User: Which surface of this OsmC family protein from Actinomycetes does the minibinder cover?

Target: MTVVYQTTATSTGEGRNGRSRTDDGVLDLALTTPRPGAGPGDPTNPEQLFAAGYAACFHSALKNLAKAAGVDATDSSVSVQIGLVKGEDGFHLAAAITGELPRADRAAAADLLEQAHQRCPYSKAIRGNVEVTLSVRDA

Starting binder: GKFPYSVEELYERFKKENKEAIRLPRKEAIPKLKEALEILEDALERTDDESMKIKLNFDINVVKNNIESLEKQ

Modelled complex:
């Protein structure tokens, strides 16, 4: 078992109303509590960061699997929806992933999504804890 | 008629139905997704757990959006 990449992010200030920076400075982000009317240029939040990272990671796994299976993943996209859920036992996340493969039939797309959900490191990290609902969108 | 299942069993059934439905061609997928939606709605109606209600509403929204997208194709 080998570590192939390692990074550190540091949160300062008030957490969700603070700043998060990676040690290499590639990410240097202001955060704020989301509100109605938020848009481009506004600070981010932990849920957006989780969704963005997950979508990219999952999409890479999906494209690699499509290539291995001979399925055309041109113009494909992956959307990750993250919900912040408050219950009696505190906060947890809900997740759903939608894949769009305009050049593949729905059965092939569904198979690739299932395989990507087994391979993606984000999926592995939350398995047994966060149920992830998969969907296929037609182009 | 309501299903003779617990909320946890209904959610497991939803997962199986959704997994099967998303593989189907659009015209076949729509009615299967509507069945999966009914399972979630039944579970929502039965549960007293606020955390589970929020989770079910999240998945209901996901499935409804999927159905709506397919119907507009």
């Amino acid at each position: 078992m080998t570590v192939v990449y390692q990074t550190t992010a540091t949160s300062t200030g008030e957490g969700r109303n603070g700043r998060s920076r990676t040690d290499d400075g590639v990410l240097d982000l202001a955060l704020t509590t989301p509100r109605p009317g938020a848009g481009p240029g506004d600070p981010t939040n932990p849920e957006q960061l989780f969704a963005a990272g997950y979508a990219a990671c999952f999409h890479s796994a999906l494209k690699n699997l499509a290539k291995a299976a001979g399925v055309d993943a041109t113009d494909s996209s992956v959307s990750v929806q993250i919900g912040l859920v408050k219950g009696e036992d505190g906060f947890h996340l809900a997740a759903a992933i939608t894949g769009e493969l305009p050049r593949a039939d729905r059965a092939a797309a569904a198979d690739l999504l299932e395989q990507a959900h087994q391979r993606c490191p984000y999926s592995k990290a939350i398995r047994g804890n966060v149920e992830v609902t998969l969907s296929v969108r037609d182009a | 008629g309501k299903f003779p299942y617990s909320v946890e069993e209904l959610y497991e059934r939803f997962k199986k139905e959704n997994k099967e439905a998303i593989r189907l061609p659009r015209k076949e997928a729509i009615p299967k997704l509507k069945e999966a939606l009914e399972i979630l709605e039944d579970a929502l109606e039965r549960t007293d757990d606020e955390s589970m209600k929020i989770k079910l509403n999240f998945d209901i929204n996901v499935v409804k959006n999927n159905i709506e997208s397919l119907e507009k194709q």

Expert: It covers a stretch of β-sheet and a neighboring helix. Binder helix 3 lies across the sheet, while helix 1 meets the strand around Leu134 and the helix running from Arg106 to Glu114. The binder has 73 residues, so every higher number here belongs to the target, and every residue named up to 73 is the binder's. All structures and outcomes are computed predictions, not measurements.

User: What happens with Asn18Asp, Ser51Asp and Asp59Leu?

Expert: Asn18 hydrogen-bonds to the target's Leu134 backbone, Asp59 bonds to Thr133, and Ser51 grazes the region around Gly87 and Asp89. This mutant is predicted to destabilize the complex severely, so the starting design remains the incumbent. No reliable binding pose emerges. Aspartate lacks asparagine's hydrogen-bond donor, and Asp51 may repel Asp89, but neither effect is isolated.

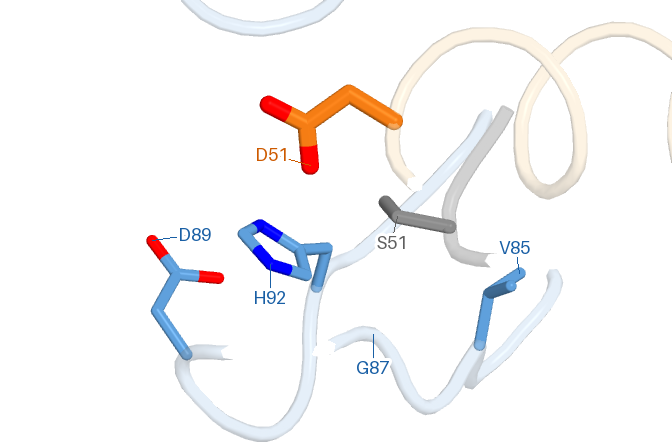
Ser51Asp is shown near target Val85, Gly87, Asp89 and His92, with the old side chain gray, the new one orange and target residues blue. These views use one predicted model apiece and draw its polar contacts as dashes; the description keeps to bonds found in a majority of the models.

User: And Phe58His with Leu70Trp?

Expert: Phe58 covers the target's Gln81 to Gly83 and Ala94 to Ala96, while Leu70 rests against Arg106 and Asp138. Predicted affinity decreases sharply, and the binder's placement becomes uncertain. Glycine and alanines offer a flat, nonpolar floor that probably suits phenylalanine better than polar histidine, though tryptophan's bulk could also be responsible.

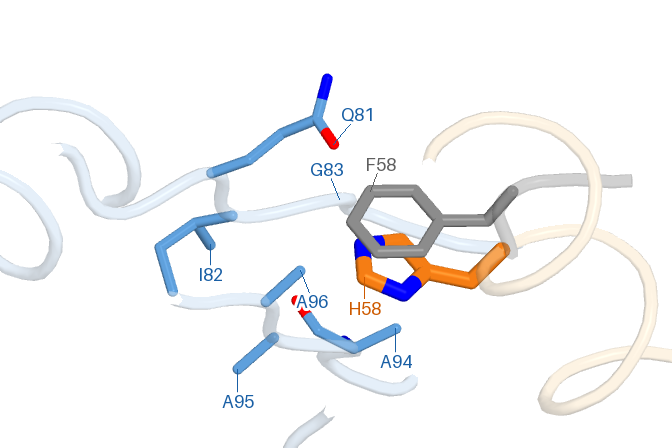
Phe58His is shown over target Gln81 to Gly83 and Ala94 to Ala96.

User: What about Asp59Tyr and Asn66Phe?

Expert: Asp59 bonds to target Thr133, and Asn66 only brushes Ser135 and Val136. The pair is expected to reduce affinity greatly. With no dependable pose, crowding of the sheet by one or both rings is only a guess.

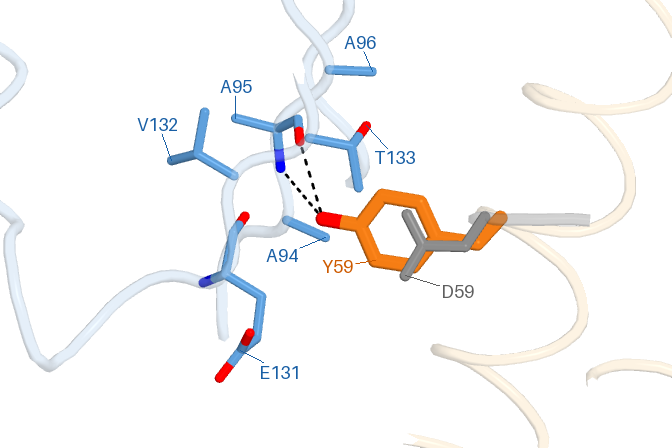
Asp59Tyr is shown with target Ala94 to Ala96 and Glu131 to Thr133.

User: How do Ile22Met, Arg23Tyr and Ser69Asn fare?

Expert: Ile22 touches target Ala110 and Leu134, and its backbone bonds to Arg106. Arg23 contacts Ala107 and Ala110 and forms a salt bridge with Asp111, while Ser69 skims Arg137. The mutant is predicted to stabilize the complex and becomes the incumbent.

Met22 now also reaches Glu114, Ser135 and Val136, and Arg106 bonds to the backbone of binder Ala21 instead. Tyr23 trades the salt bridge for a hydrogen bond to Glu114. Asn69 lies against Arg137 and bonds to the Asp138 backbone. Flexible methionine plausibly fills the space between helix and strand better, although all three changes may contribute.

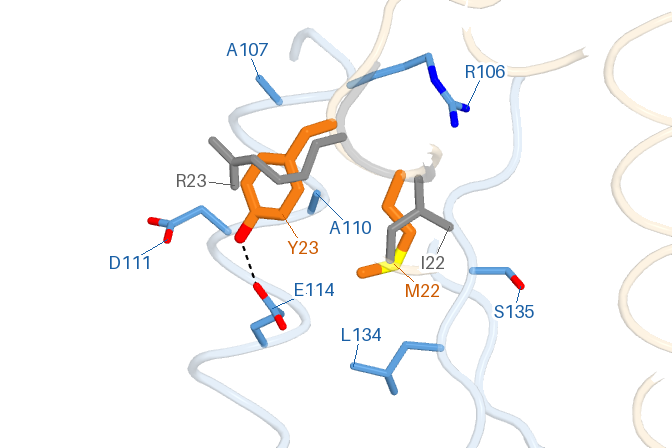
Ile22Met and Arg23Tyr are shown with target residues including Ala110, Asp111, Glu114 and Leu134.

User: What do Glu8Pro and Val62Ala do?

Expert: Glu8 has no lasting contact with the target, and Val62 sits on Ala96. Predicted affinity decreases steeply. Ala62 scarcely reaches Gln81 and Ala96, and Asp59 loses its bond to Thr133. The smaller side chain may leave a gap, while proline, lacking a backbone NH, may disturb helix 1.

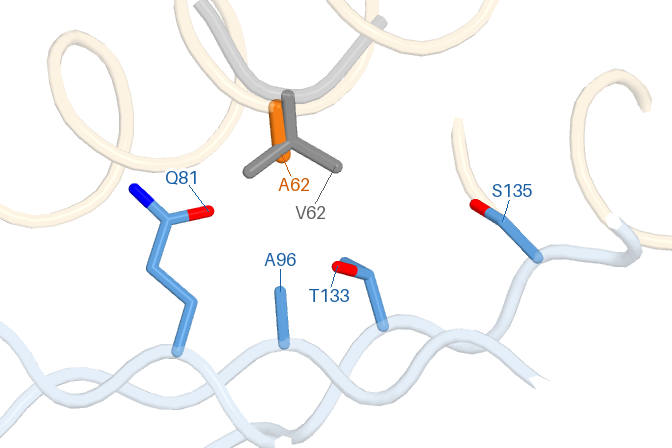
Val62Ala is shown near target Gln81, Ala96, Thr133 and Ser135.

User: And Lys15Leu, Pro25Val and Val62Lys?

Expert: Lys15 forms a salt bridge with target Glu131, Pro25 grazes Arg106 from a loop, and Val62 covers Ala96. These changes are predicted to destabilize the complex greatly, leaving no trustworthy pose. Possible causes include removing a charge pair, loosening the loop and burying lysine against the sheet.

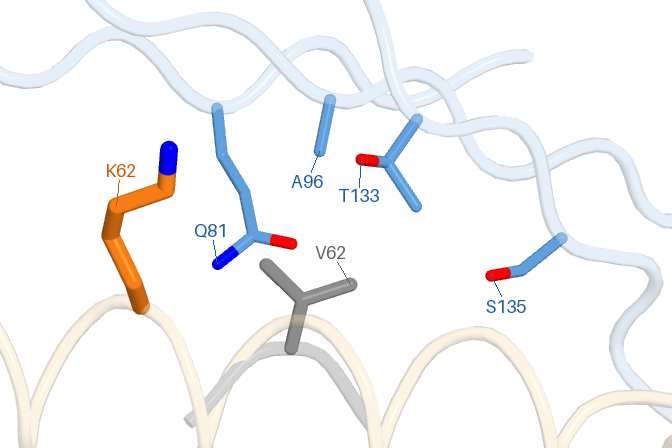
Val62Lys is laid onto the earlier design's pose, beside target Gln81, Ala96, Thr133 and Ser135.

User: What about Asn18Leu with Ala29Glu?

Expert: Asn18 bonds to the target's Leu134 backbone, and Ala29 in helix 2 lightly touches Arg106. The mutant is expected to reduce affinity severely, and it cannot be placed with confidence. Leucine would probably leave that backbone group without a partner, although Glu29 may share the blame.

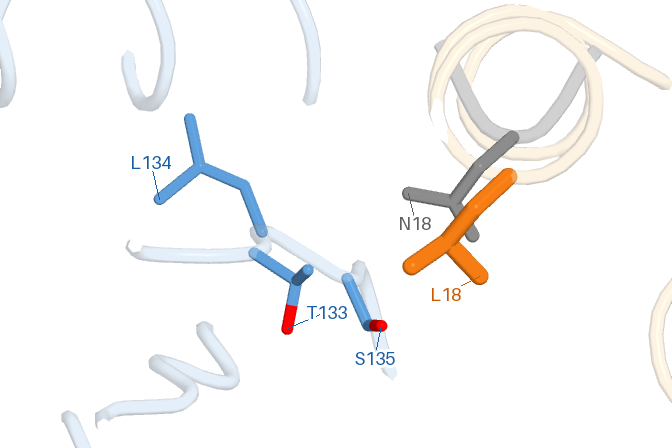
Asn18Leu is shown beside target Thr133, Leu134 and Ser135.

User: How about Ile54Val, Phe58Leu and Val62Ile?

Expert: All lie on helix 3, with Ile54 on target Val85, Phe58 on the glycine and alanine patch, and Val62 on Ala96. Predicted affinity decreases. Val54 keeps its contact and Ile62 adds Gln81, but Leu58 loses Gly83 and Ala95. New hydrogen bonds from binder Lys55 and Asn66 do not compensate, which suggests that the ring's broad coverage matters.

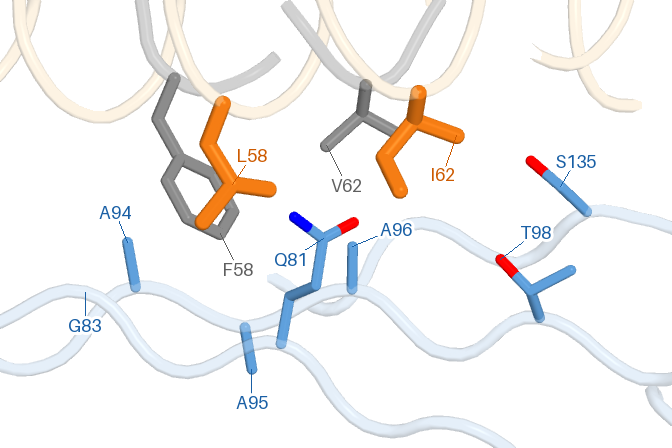
Phe58Leu and Val62Ile are shown over target residues including Gln81, Gly83 and Ala94 to Ala96.

User: What comes of Ile39Leu and Asn66Ile?

Expert: Ile39 in helix 2 makes no persistent target contact, and Asn66 brushes Ser135 and Val136. This pair is expected to enhance affinity, and both changes join the incumbent. Ile66 settles against Ser135, while Leu39 stays out of the interface. Closer packing at 66 is the simplest explanation, but Leu39 could help the binder's own fold.

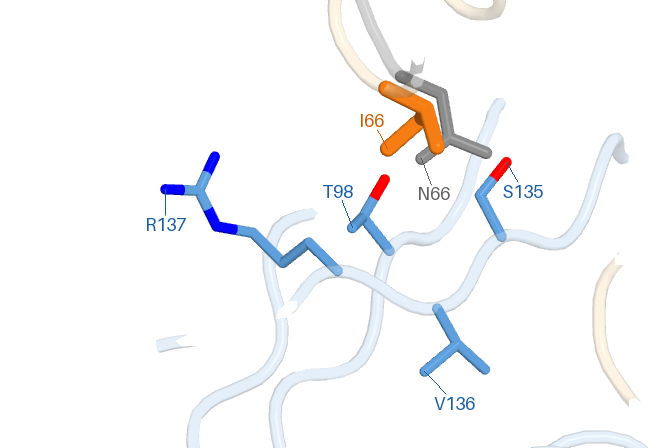
Asn66Ile is shown with target Thr98 and Ser135 to Arg137.

User: And Tyr11Phe with Asp59Phe?

Expert: Tyr11 leans on target Glu131, and Asp59 hydrogen-bonds to Thr133. Predicted affinity increases, making this the incumbent. Phe11 still meets Glu131, while Phe59 spreads over Ala94, Glu131 and Thr133. Wider packing and the removal of a negative charge near Glu131 may outweigh the lost bond, though the share due to Phe11 is unknown.

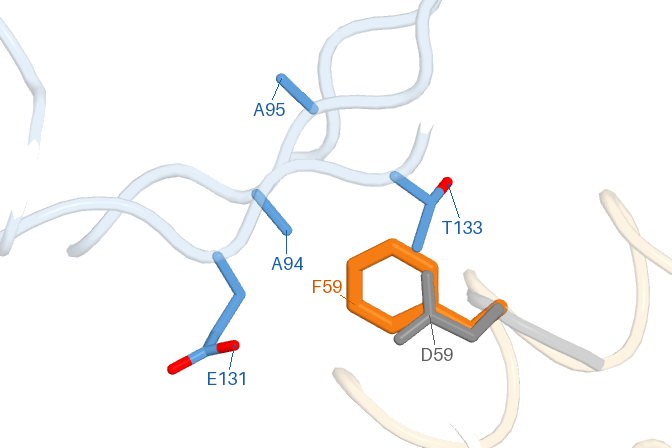
Asp59Phe is shown with target Ala94, Ala95, Glu131 and Thr133.

User: What about Tyr23Trp and Phe58Trp?

Expert: Tyr23 lies along the target helix and bonds to Glu114, and Phe58 covers the flat patch on the sheet. The mutant is predicted to destabilize the complex badly, and no convincing arrangement appears. Tryptophan may be too large at 58, and at 23 it removes the hydroxyl available to Glu114.

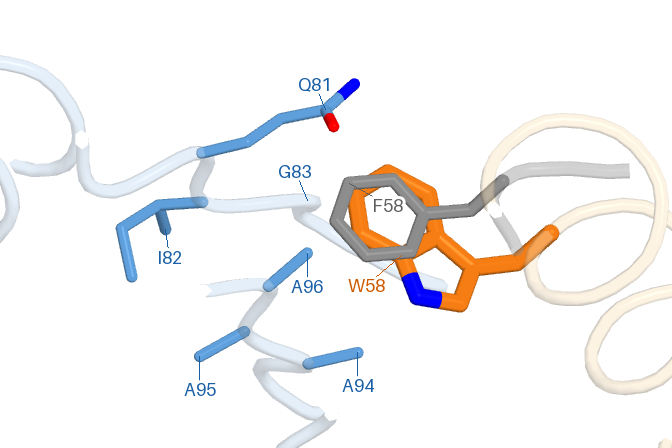
Phe58Trp is shown over target Gln81 to Gly83 and Ala94 to Ala96.

User: How do Lys55Tyr, Phe59Tyr and Leu70Ala compare?

Expert: Lys55 touches target Glu131, Phe59 spans Ala94, Glu131 and Thr133, and Leu70 meets Arg106 and Asp138. Predicted affinity is essentially unchanged, so the incumbent stays.

Tyr55 shifts to Val85 and Ala94, and Tyr59 bonds to the backbones of Ala95 and Glu131. Binder Ser51 and Asn69 also gain hydrogen bonds, but Ala70 retains only a glancing contact with Asp138, so gains and losses may cancel. Tyrosine evidently can fit at 59, which casts some suspicion on Asn66Phe in the earlier Asp59Tyr mutant.

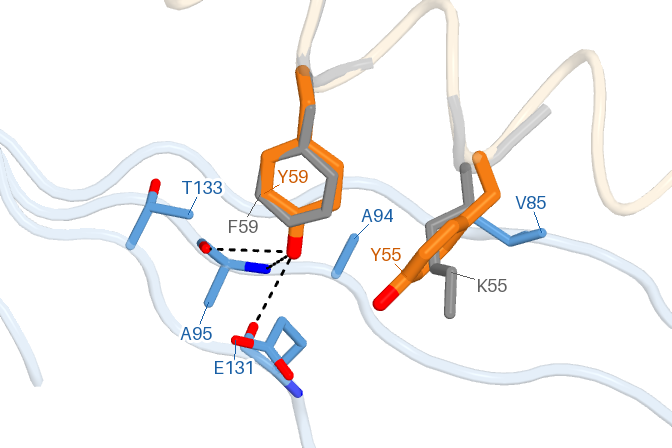
Phe59Tyr and Lys55Tyr are shown with target Val85, Ala94, Ala95, Glu131 and Thr133.

User: And Phe11His, Arg26Glu and Asn69Trp?

Expert: Phe11 rests on target Glu131, Arg26 grazes Arg106 and Asp138, and Asn69 touches Arg137 and bonds to the Asp138 backbone. Together the changes are expected to reduce affinity sharply. His11 bonds to Glu131, whose salt bridge passes from Lys15 to Lys55. Glu26 brings negative charge near Asp138, Trp69 makes contact without the backbone bond, and Leu70 loses its packing. Repulsion and disruption around Asp138 are plausible causes.

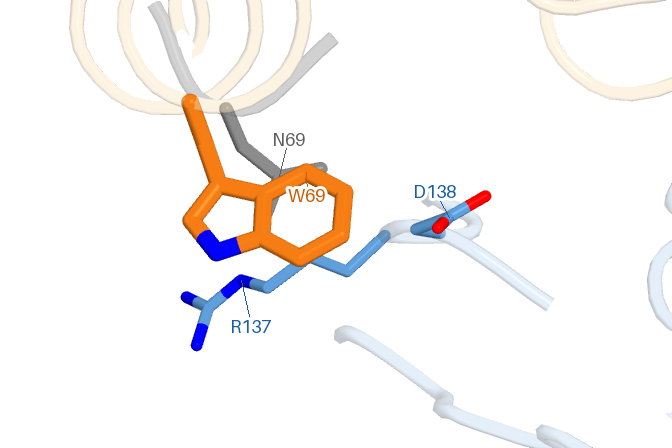
Asn69Trp is shown beside target Arg137 and Asp138.

User: What happens with Met22Ile and Ile66Thr?

Expert: Met22 bridges the target helix and Leu134 to Val136, while Ile66 sits on Ser135. Predicted affinity decreases greatly. Ile22 keeps only Ala110 and Leu134, and Thr66 hardly meets Ser135. Glu114 loses its salt bridge with Lys19 and its bond with Tyr23, and Ala21 releases Arg106. Methionine may therefore help seat this whole part of helix 1.

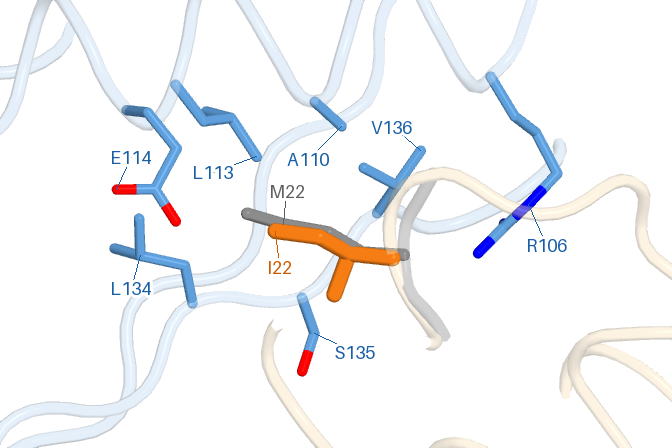
Met22Ile is shown among target residues including Ala110, Leu113, Glu114 and Leu134 to Val136.

User: What about Asn18His and Leu70Glu?

Expert: Asn18 bonds to the target's Leu134 backbone, and Leu70 lies against both Arg106 and Asp138. The pair is predicted to destabilize the complex strongly. His18 keeps the bond and adds one to Ser135. Glu70 forms a salt bridge with Arg106 but approaches negatively charged Asp138, and the bonds from Ala21 and Asn69 disappear. Position 70 looks the likelier culprit, since a charge that suits one neighbor repels the other.

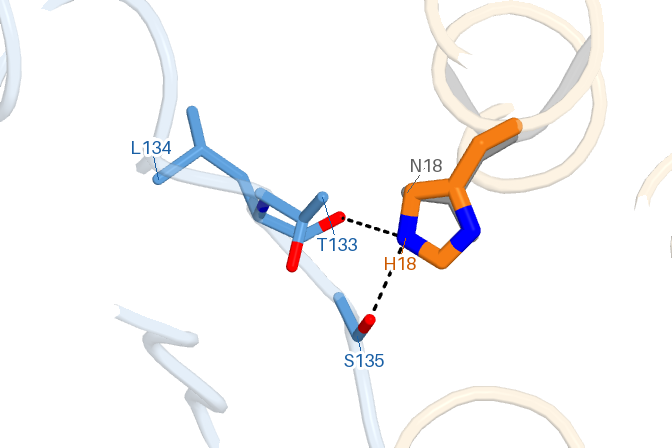
Asn18His is shown beside target Thr133, Leu134 and Ser135.

User: And Met22Arg with Ile66Leu?

Expert: Met22 fills the space between the target's helix and strand, and Ile66 contacts Ser135. This mutant is expected to reduce affinity. Arg22 pairs with Glu114 and bonds to the Leu134 backbone, while Leu66 touches Ser135 and Arg137. However, Lys19 and Tyr23 lose their polar links to Glu114, so arginine seems to displace existing partners while covering less of the strand.

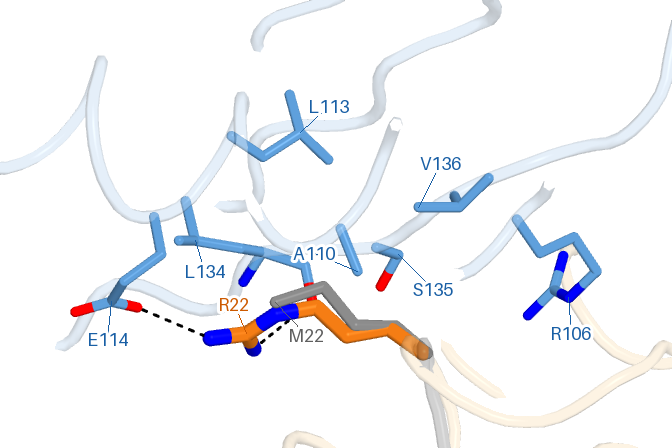
Met22Arg is shown among target residues including Ala110, Glu114 and Leu134 to Val136.

User: How do Phe59Ala and Ile66Glu fare?

Expert: Phe59 covers target Ala94, Glu131 and Thr133, and Ile66 rests on Ser135. Predicted affinity decreases by a wide margin. Ala59 has no sustained contact, Glu66 only skims its neighbors, and binder Phe14 comes away from Thr133. The loss of nonpolar packing along the sheet probably explains it.

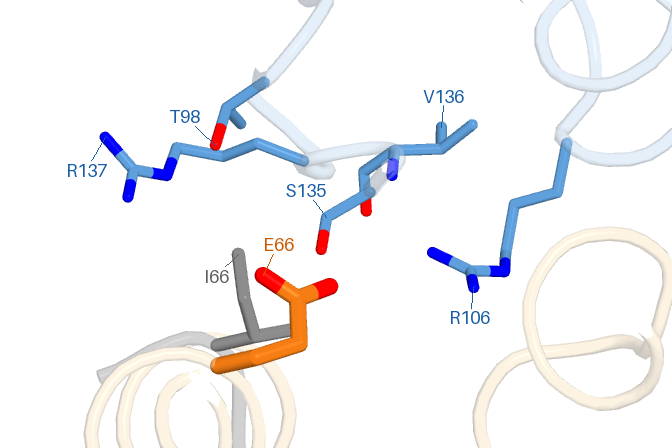
Ile66Glu is shown with target Thr98, Arg106 and Ser135 to Arg137.

User: What do Phe11Tyr and Asn18Asp do?

Expert: Phe11 touches target Glu131, and Asn18 bonds to the Leu134 backbone. The combination is predicted to destabilize the complex. Tyr11 gains a bond to Glu131, but Asp18 loses the backbone bond, and those from Ala21 and Tyr23 go too. This fits a need for a hydrogen-bond donor at 18.

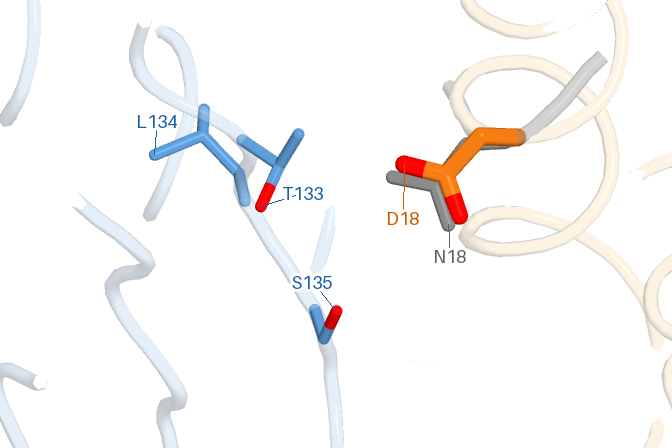
Asn18Asp is shown beside target Thr133, Leu134 and Ser135.

User: And Phe11Tyr with Met22Ile?

Expert: Phe11 leans on target Glu131, while Met22 reaches Ala110, Glu114 and Leu134 to Val136. The mutant is expected to reduce affinity greatly. Tyr11 again bonds to Glu131, but Ile22 misses Glu114 and Val136, Lys19 loses Glu114, and Ala21 loses Arg106. Both Met22Ile mutants share these losses, suggesting that the shorter, branched side chain fits poorly, although neither tests it alone.

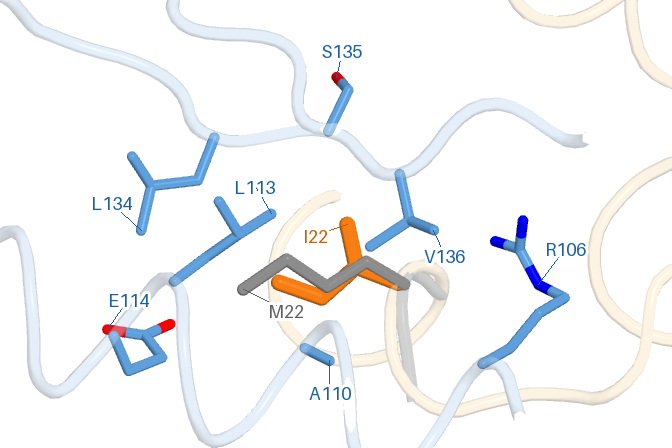
Met22Ile is shown with target residues including Arg106, Ala110, Glu114 and Leu134 to Val136.

User: Which design comes out best overall?

Expert: It carries Tyr11Phe, Ile22Met, Arg23Tyr, Ile39Leu, Asp59Phe, Asn66Ile and Ser69Asn. Its predicted affinity is far higher than the starting design's, and its interface is modelled with confidence.

Final binder: GKFPYSVEELFERFKKENKEAMYLPRKEAIPKLKEALELLEDALERTDDESMKIKLNFFINVVKNIIENLEKQ

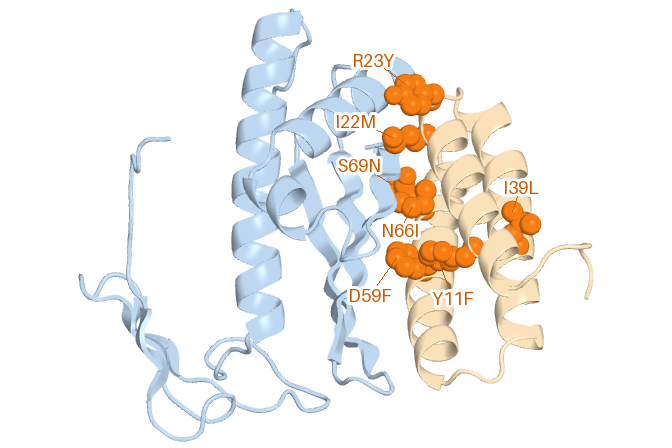
The whole final complex is shown with the target pale blue, the binder pale orange and side chains that differ from the start as orange spheres.

User: What does this target want from a binder?

Expert: The predictions favor close nonpolar packing on the sheet, with polar bonds around it, though grouped changes make each position's role an inference. On helix 3, that means phenylalanine at 58 over target Gly83 and Ala94 to Ala96, an aromatic ring at 59 beside Thr133, and aliphatic side chains such as Val62, Ile66 and Leu70. Asn69 adds a bond to the target's Asp138 backbone.

On helix 1, they favor a compact donor, asparagine, at 18 for the Leu134 backbone, and flexible, uncharged methionine at 22 between helix and strand. Phe11 and Lys15 engage target Glu131, Lys19 and Tyr23 engage Glu114, and the backbones of Ala21 and Leu24 hold Arg106.

They weigh against shrinking 58, 59 or 62, tryptophan at 58 or 69, isoleucine or arginine at 22, and proline within helix 1. They also disfavor losing the donor at 18, placing charges against the sheet at 62 or 66, and bringing acids near Asp138. An added hydrogen bond or salt bridge is no assurance of higher predicted affinity when it costs packing or displaces bonds already in place.